A binder for bacterial tRNA(Phe) 7-((3-amino-3-carboxypropyl)-4-demethylwyosine(37)-N(4))-methyltransferase faces a surface where aromatic rings lie among charged and polar groups. Covering the rings releases water, which is usually favorable, but polar groups buried along the way need new partners. The variants of a 64-residue minibinder below show this balance at work. All structures, and all gains, losses and ties in binding, are computational estimates rather than measurements.

Target sequence: METFTKIKEFAENPDYYEGRQKSISNLKIGSIDKPIIDLIKRFLKLPYCFTIQSCYGHFVYKGQKNPNNTEPLPISKNIKTVEYRIAYLALCLQNSKSGKILFKRLSMLPQIDCKYIQFGCADWFWERQINSYTLQVEPERYSTKDRVFIDYKEALYIENIRNKFFKKMEDIIHNFSDHL

Starting binder and initial lead: VTLAELADIVLDHSSAESAVRAQLEALKAGGYDVTDEEIDRTAEDGRHHNPFFQMRIALGFMNR

Computed backbone of the complex, before any changes:
């Protein structure tokens, strides 16, 4: 069973609205990383999608006071290796005209840096939520690895890519809402 | 506790920490050898992991 697969084509999902309602009722705003709370809320306002799980991405290093915070990587001569906990958004898109348009817009995100941004599916998610898709920021060389350990220079680069990733997502959602 | 039930937990939680915590709580309630300290430590460490790691973490506890 593949962990992360090629984009699957939309399938019929007669239970879409039931899945959406369940996801919304289970949403715990306090558990969402602060920098992306507003983005998640904007996605959920659209009736043709809903989010499943998300992470802003976290950079963990020795001597860190709070490894779970979302503050920028500090300037430091002493940080050599960083464990990167990937940024991602898992969401379900409705098999509808509007859901397909949103899908197409989101499919442009890997163009920021295709070695670090993937748009795909996972069989585990698909079996439980038809039409579920994942956008993530992960170095391509780690696609089959359990943990991501990188040097400080690459961590800074990934932090910048992650920021562009979420910023572009915000722009997509904003422009999409203006045309609905 | 079944593999399907653990996967369902992942989809019911909006973050890695809450999903891992709920998975390990379910294992403990199901009679697996999981302590409260291990749940706390693992959930805090799992806050950053993607959904596939959440399944791998839970399976590790099931199979120990």

Round 1 tests L3I+S15D, and the prediction classes it as strongly affinity-enhancing. Binder position 3, in helix 1, only grazes the target with either side chain. In the following loop, D15 rests against target S31 as serine did, and adds a hydrogen bond to it. Elsewhere, binder M55 gains packing with target F125, while target R85 trades a salt bridge with binder D45 for a bond to the backbone of binder R47. The added contacts plausibly help, but neither mutation is tested alone. Both are carried forward.

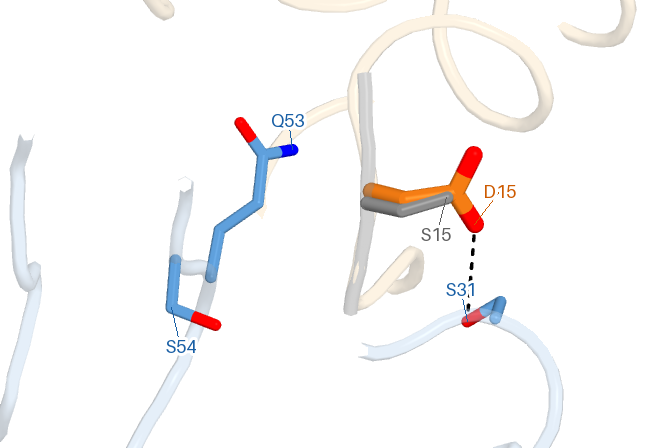
S15D is shown with target S31, Q53 and S54, with the old side chain gray, the new one orange and target residues blue. Each close-up shows one of several predicted models, with close polar atoms joined by dashes; only those that persist from model to model count as bonds in the text.

Round 2 introduces I3V+F52D, modelled as likely to bind more loosely than the current lead. V3 has no lasting contact with the target. In helix 4, binder F52 lies against target T3, F4 and A122, whereas aspartate keeps only T3. Replacing a ring with a charge in these largely nonpolar surroundings may be costly. The pair is dropped.

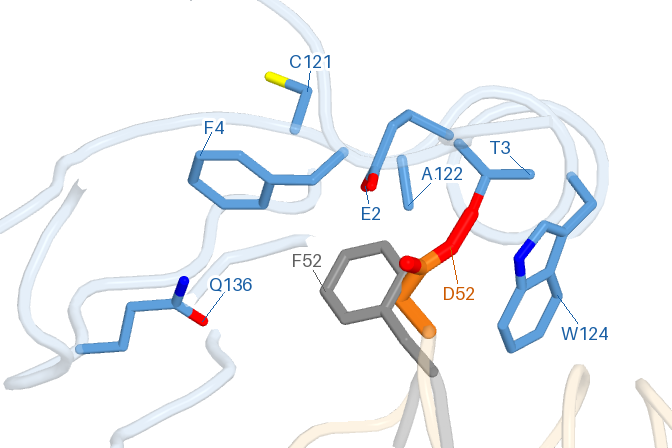
F52D is shown among target residues including T3, F4, A122 and W124.

In round 3, the computed binding strength of L11M+F52L seems far lower than that of the current lead. In helix 1, M11 retains leucine's contacts with target I52, F125 and R128 and adds Q129. Binder L52 keeps the ring's partners and adds target W124 and F125. These contacts do not explain the loss, but they show that touching more residues need not mean a better fit.

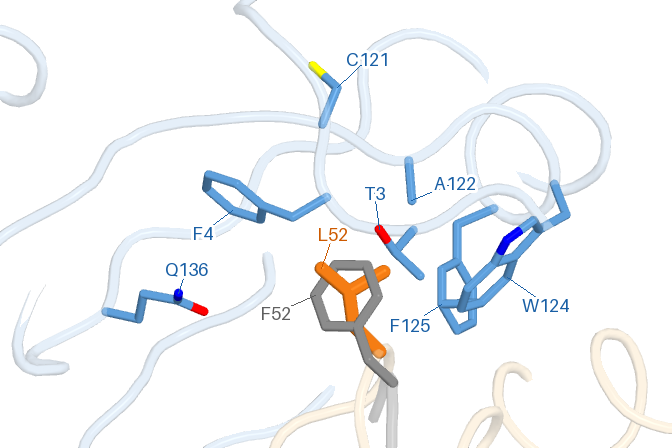
F52L is shown with target T3, F4, A122, W124 and F125.

Round 4 assesses F52D alone, and the variant is predicted to bind less strongly than the current lead. D52 forms a hydrogen bond to target W124 but leaves target F4 and A122, and binder M55 loses target F125. The aspartate is therefore unfavorable even without I3V, perhaps because the new bond does not repay the cost of stripping water from a carboxylate.

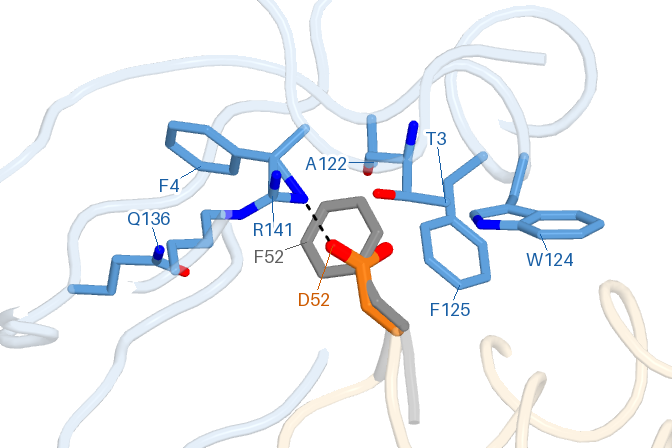
F52D is shown beside target T3, F4, A122 and W124.

In round 5, the modelled affinity of S14F+F52S probably sinks below that of the current lead. Binder loop residue S14 hydrogen-bonds to target S31 and pairs backbone to backbone with target S54; phenylalanine instead leans on target S23, N26 and L27. Binder S52 bonds to the backbone of target T3 but gives up target F4 and A122. Either exchange could be responsible, and neither is kept.

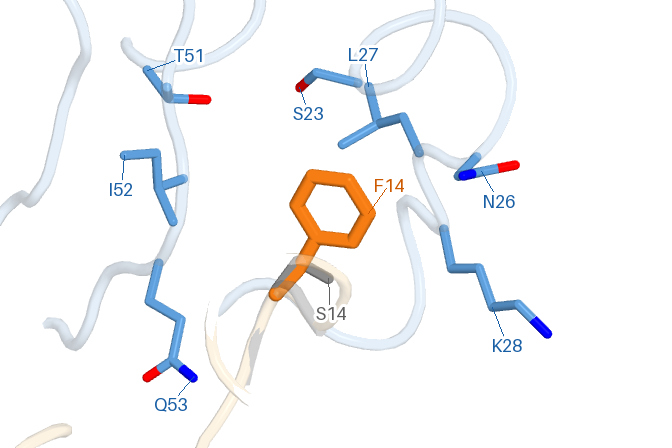
S14F is shown with target S23, N26, L27 and K28.

Round 6 tests P51A, which the prediction classes as strongly affinity-reducing. Binder P51 sits at the start of helix 4, against target Y88 and F125. Proline offers these rings a nonpolar face and restrains its own backbone, so alanine may sacrifice both packing and rigidity. The variant cannot be placed reliably on the target, leaving its contacts unknown.

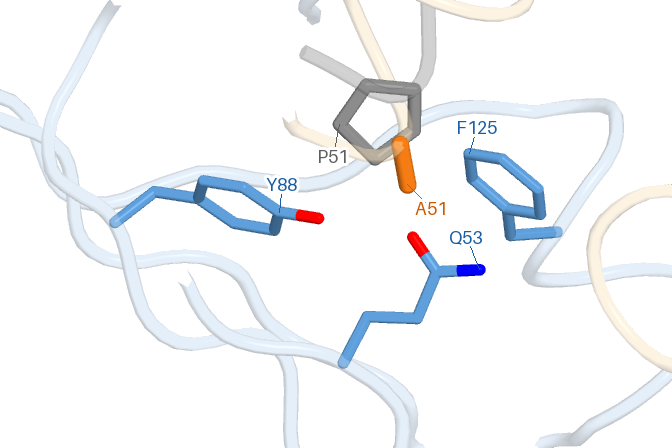
P51A is shown with target Q53, Y88 and F125.

Round 7 introduces H48F, modelled as likely much looser than the current lead. Binder H48, in the loop before helix 4, hydrogen-bonds to target H58 and N68 while resting against target C55, H58 and R85. Phenylalanine still packs in this region, but has no ring nitrogens and makes neither bond. The site appears to need histidine's polar edge as well as its flat face.

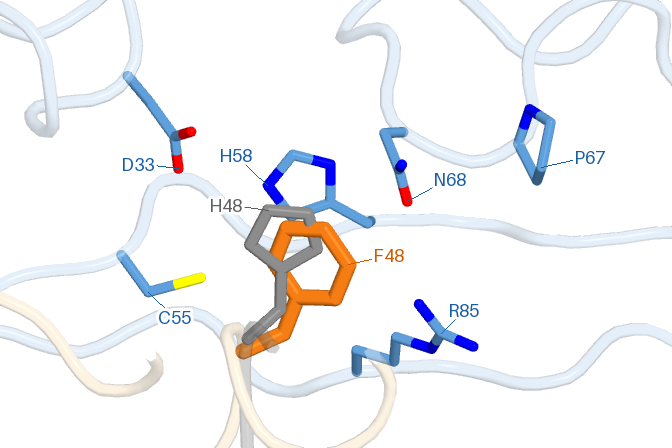
H48F is shown with target C55, H58, N68 and R85.

In round 8, the computed binding strength of H49S seems higher than that of the current lead. This binder loop position keeps its backbone hydrogen bond to target Y88 and gives up packing against target R85. Farther away, binder L11 reaches target Q129, and binder S14 exchanges its bonds to target S31 and S54 for contact with target L27. A smaller side chain may let the binder settle more comfortably, although the mixed changes offer no clear cause. H49S is carried forward.

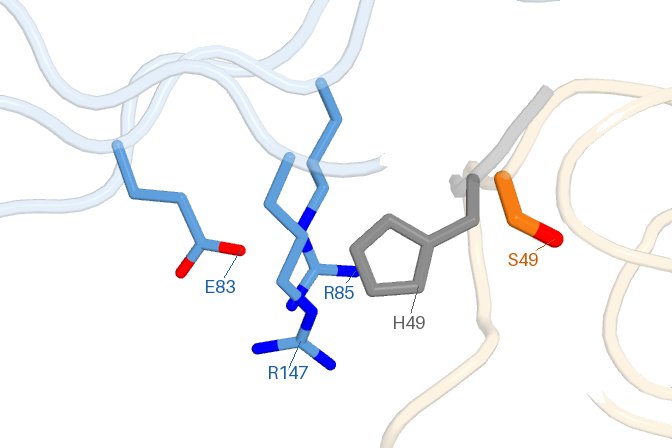
H49S is shown with target E83, R85 and R147.

Round 9 assesses R56L, and the variant is predicted to bind far less strongly than the current lead. Binder R56, in helix 4, forms a salt bridge with target D146. Leucine, shorter and uncharged, touches target M1 instead, and the bond from binder H48 to target H58 also disappears. Nonpolar contact seems a poor substitute for the charge pair.

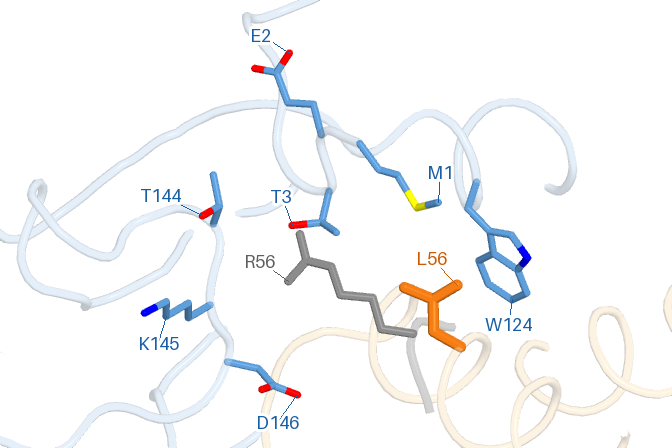
R56L is shown with target M1, T3, W124 and D146.

In round 10, the modelled affinity of R56S probably falls far below that of the current lead. Serine loses the bridge to target D146 and finds no stable partner. Since a small polar residue fares badly just as leucine does, arginine's charge and reach are the likely requirements, and R56 stays.

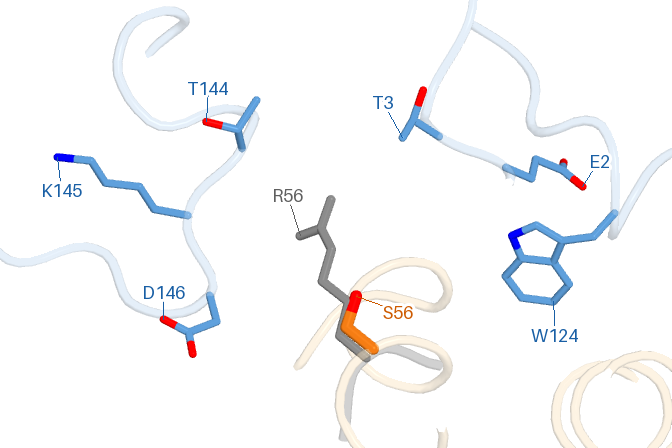
R56S is shown with target T144, K145 and D146.

Round 11 tests G46Y+H48Y, which the prediction classes as strongly affinity-reducing. At the end of helix 3, binder G46 only brushes target R85, while tyrosine lies against target R147. Binder Y48 still bonds to target N68 but no longer to target H58, and the backbone of binder R47 loses its bond to target R85. The added bulk may displace the loop, though the two mutations' effects cannot be separated.

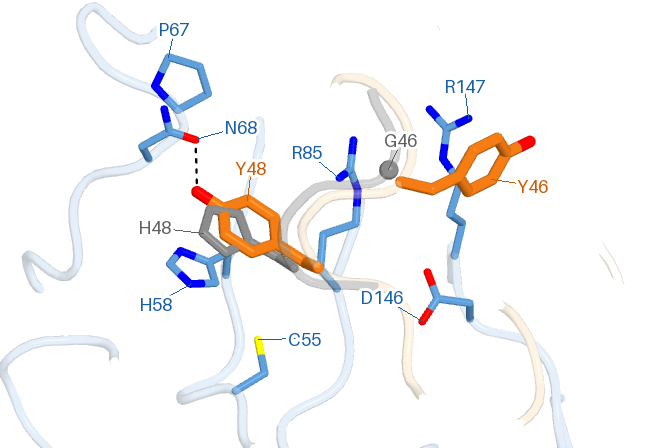
G46Y+H48Y is shown with target H58, N68, R85 and R147.

Round 12 introduces D8Y+H13F, modelled as likely much looser than the current lead. In helix 1, binder D8 forms a salt bridge with target R128, which tyrosine reduces to simple packing. Binder loop position 13 bonds to target Q53 through its backbone with either side chain. The lost charge pair is the more visible explanation, but a cost from F13 cannot be excluded.

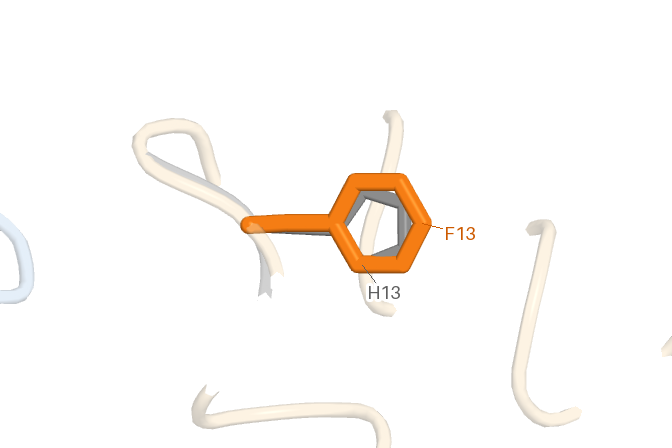
H13F is shown with no target residue near enough to be drawn.

In round 13, the computed binding strength of A16T+R56F seems far lower than that of the current lead. Beforehand, binder A16 in helix 2 makes only glancing contact with target Q53; afterward, there is no dependable bound structure to inspect. Phenylalanine cannot form arginine's salt bridge with target D146, which fits the other losses at position 56, although T16 may contribute.

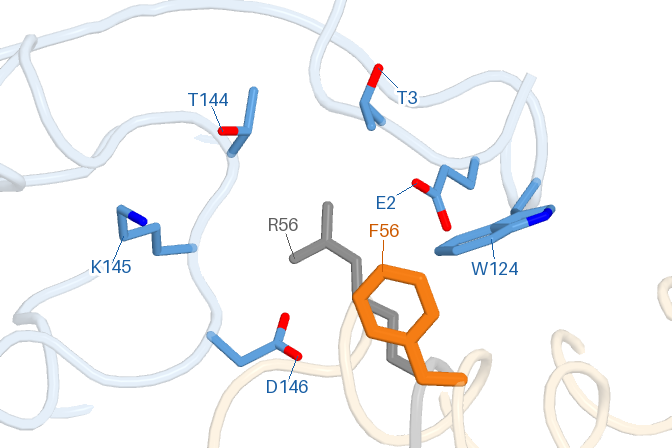
R56F is overlaid on the earlier design's pose, near target W124, T144, K145 and D146.

Round 14 assesses I3V+F52T, and the variant is predicted to bind more strongly than the current lead. Binder position 3 still just skims target W124. Binder T52 retains contact with target T3 and W124 while releasing target F4 and A122, so a large ring is evidently dispensable. Compact, uncharged threonine may suit this spot better than aspartate, but the contacts do not explain the gain or assign it to either mutation. Both are carried forward.

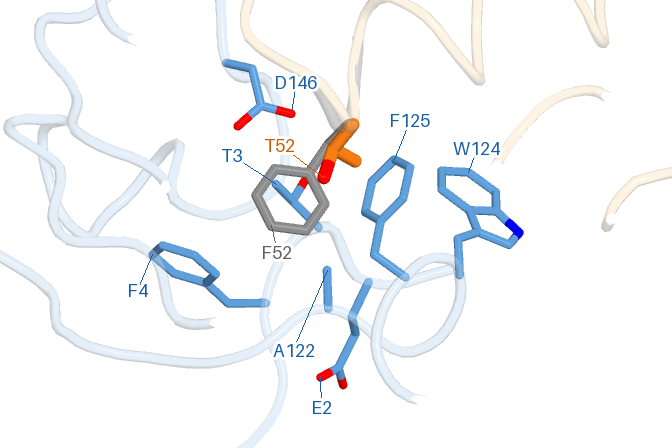
F52T is shown with target T3, F4, A122 and W124.

In round 15, the modelled affinity of H48W+Q54W probably drops far below that of the current lead. Binder H48 bonds to target H58 and N68, and binder Q54, in helix 4, bonds to target Q53. Bulky tryptophans could disrupt either arrangement, but the variant's position on the target is too uncertain to tell.

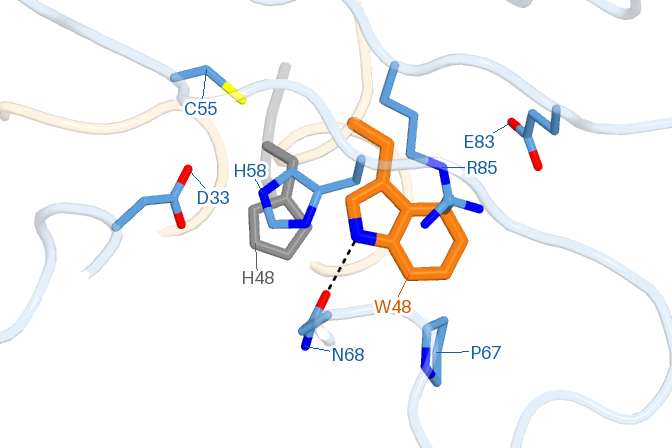
H48W is shown with target H58, P67, N68 and R85.

Round 16 tests T52P, which the prediction classes as affinity-neutral. Proline stays against target W124 and loses target T3. It is often tolerated in the first turn of a helix and, like threonine, is compact and uncharged, which may explain the tie. The current lead keeps T52.

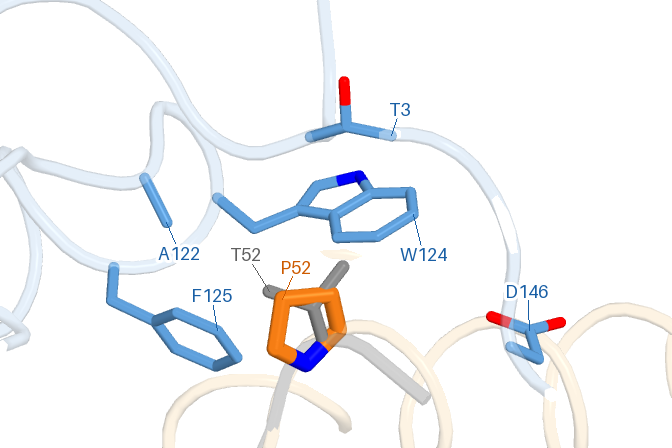
T52P is shown with target T3, A122 and W124.

Round 17 introduces S14D, modelled as likely much looser than the current lead. Both residues touch target L27 and bond to the backbone of target K28. The visible losses lie nearby: binder D12 loses its backbone bond to target N26, and binder S18 its bond to target K28. Another carboxylate between binder D12 and D15 may distort the loop through repulsion.

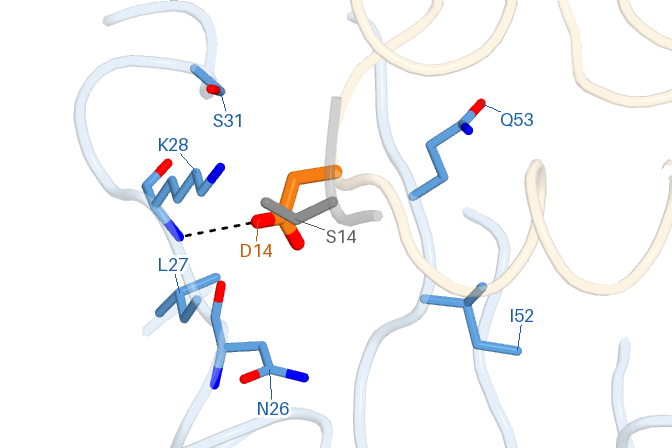
S14D is shown with target N26, L27, K28 and S31.

In round 18, the computed binding strength of A4D+H48Y seems far lower than that of the current lead. In helix 1, D4 adds a salt bridge to alanine's contact with target R128. Binder Y48 finds hydrogen bonds at target P67 and N68 but lacks histidine's bond to target H58. That loss recurs from rounds 7 and 11, making position 48 the likelier cause, though A4D is not tested alone. Neither is kept.

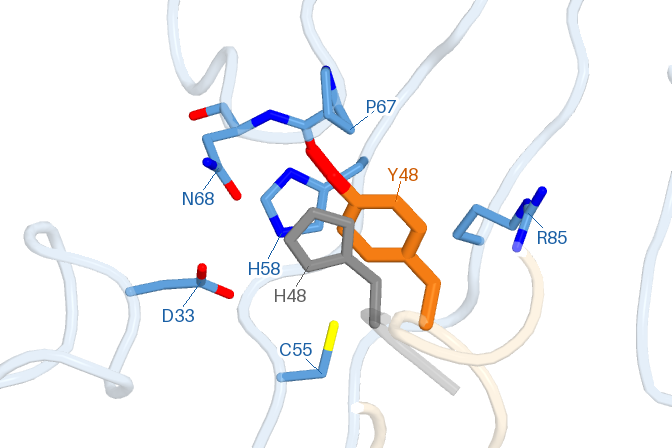
H48Y is shown with target H58, P67, N68 and R85.

The best design overall is the round 14 variant, which is predicted to bind far better than the start and differs from it by L3V+S15D+H49S+F52T.

Its sequence: VTVAELADIVLDHSDAESAVRAQLEALKAGGYDVTDEEIDRTAEDGRHSNPTFQMRIALGFMNR

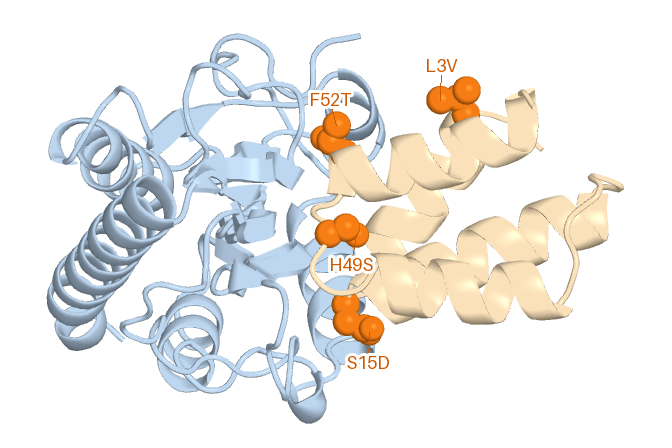
The whole final complex is shown with the target pale blue, the binder pale orange and side chains that differ from the start as orange spheres.

The predictions favor a binder that covers the target's aromatic residues and pairs precisely with the polar groups around them. Single mutations give the firmest support to proline at binder position 51, against target Y88 and F125; histidine at 48, bonding to target H58 and N68; arginine at 56, pairing with target D146; and small, neutral serine at 14, beside target L27 and K28. The final model also joins binder D8 to target R128, binder D15 to target K28 and binder Q54 to target Q53, while nonpolar binder L11, M55 and L59 cover the patch around target W124 and F125. Their individual contributions are less certain.

Compact, uncharged residues are favored at binder positions 49 and 52: serine at the first, which bonds through its backbone, and threonine or proline at the second. The predictions argue against aspartate at 14 or 52, larger aromatic rings at 48, alanine at 51 and uncharged replacements at 56, even where such changes bring new contacts.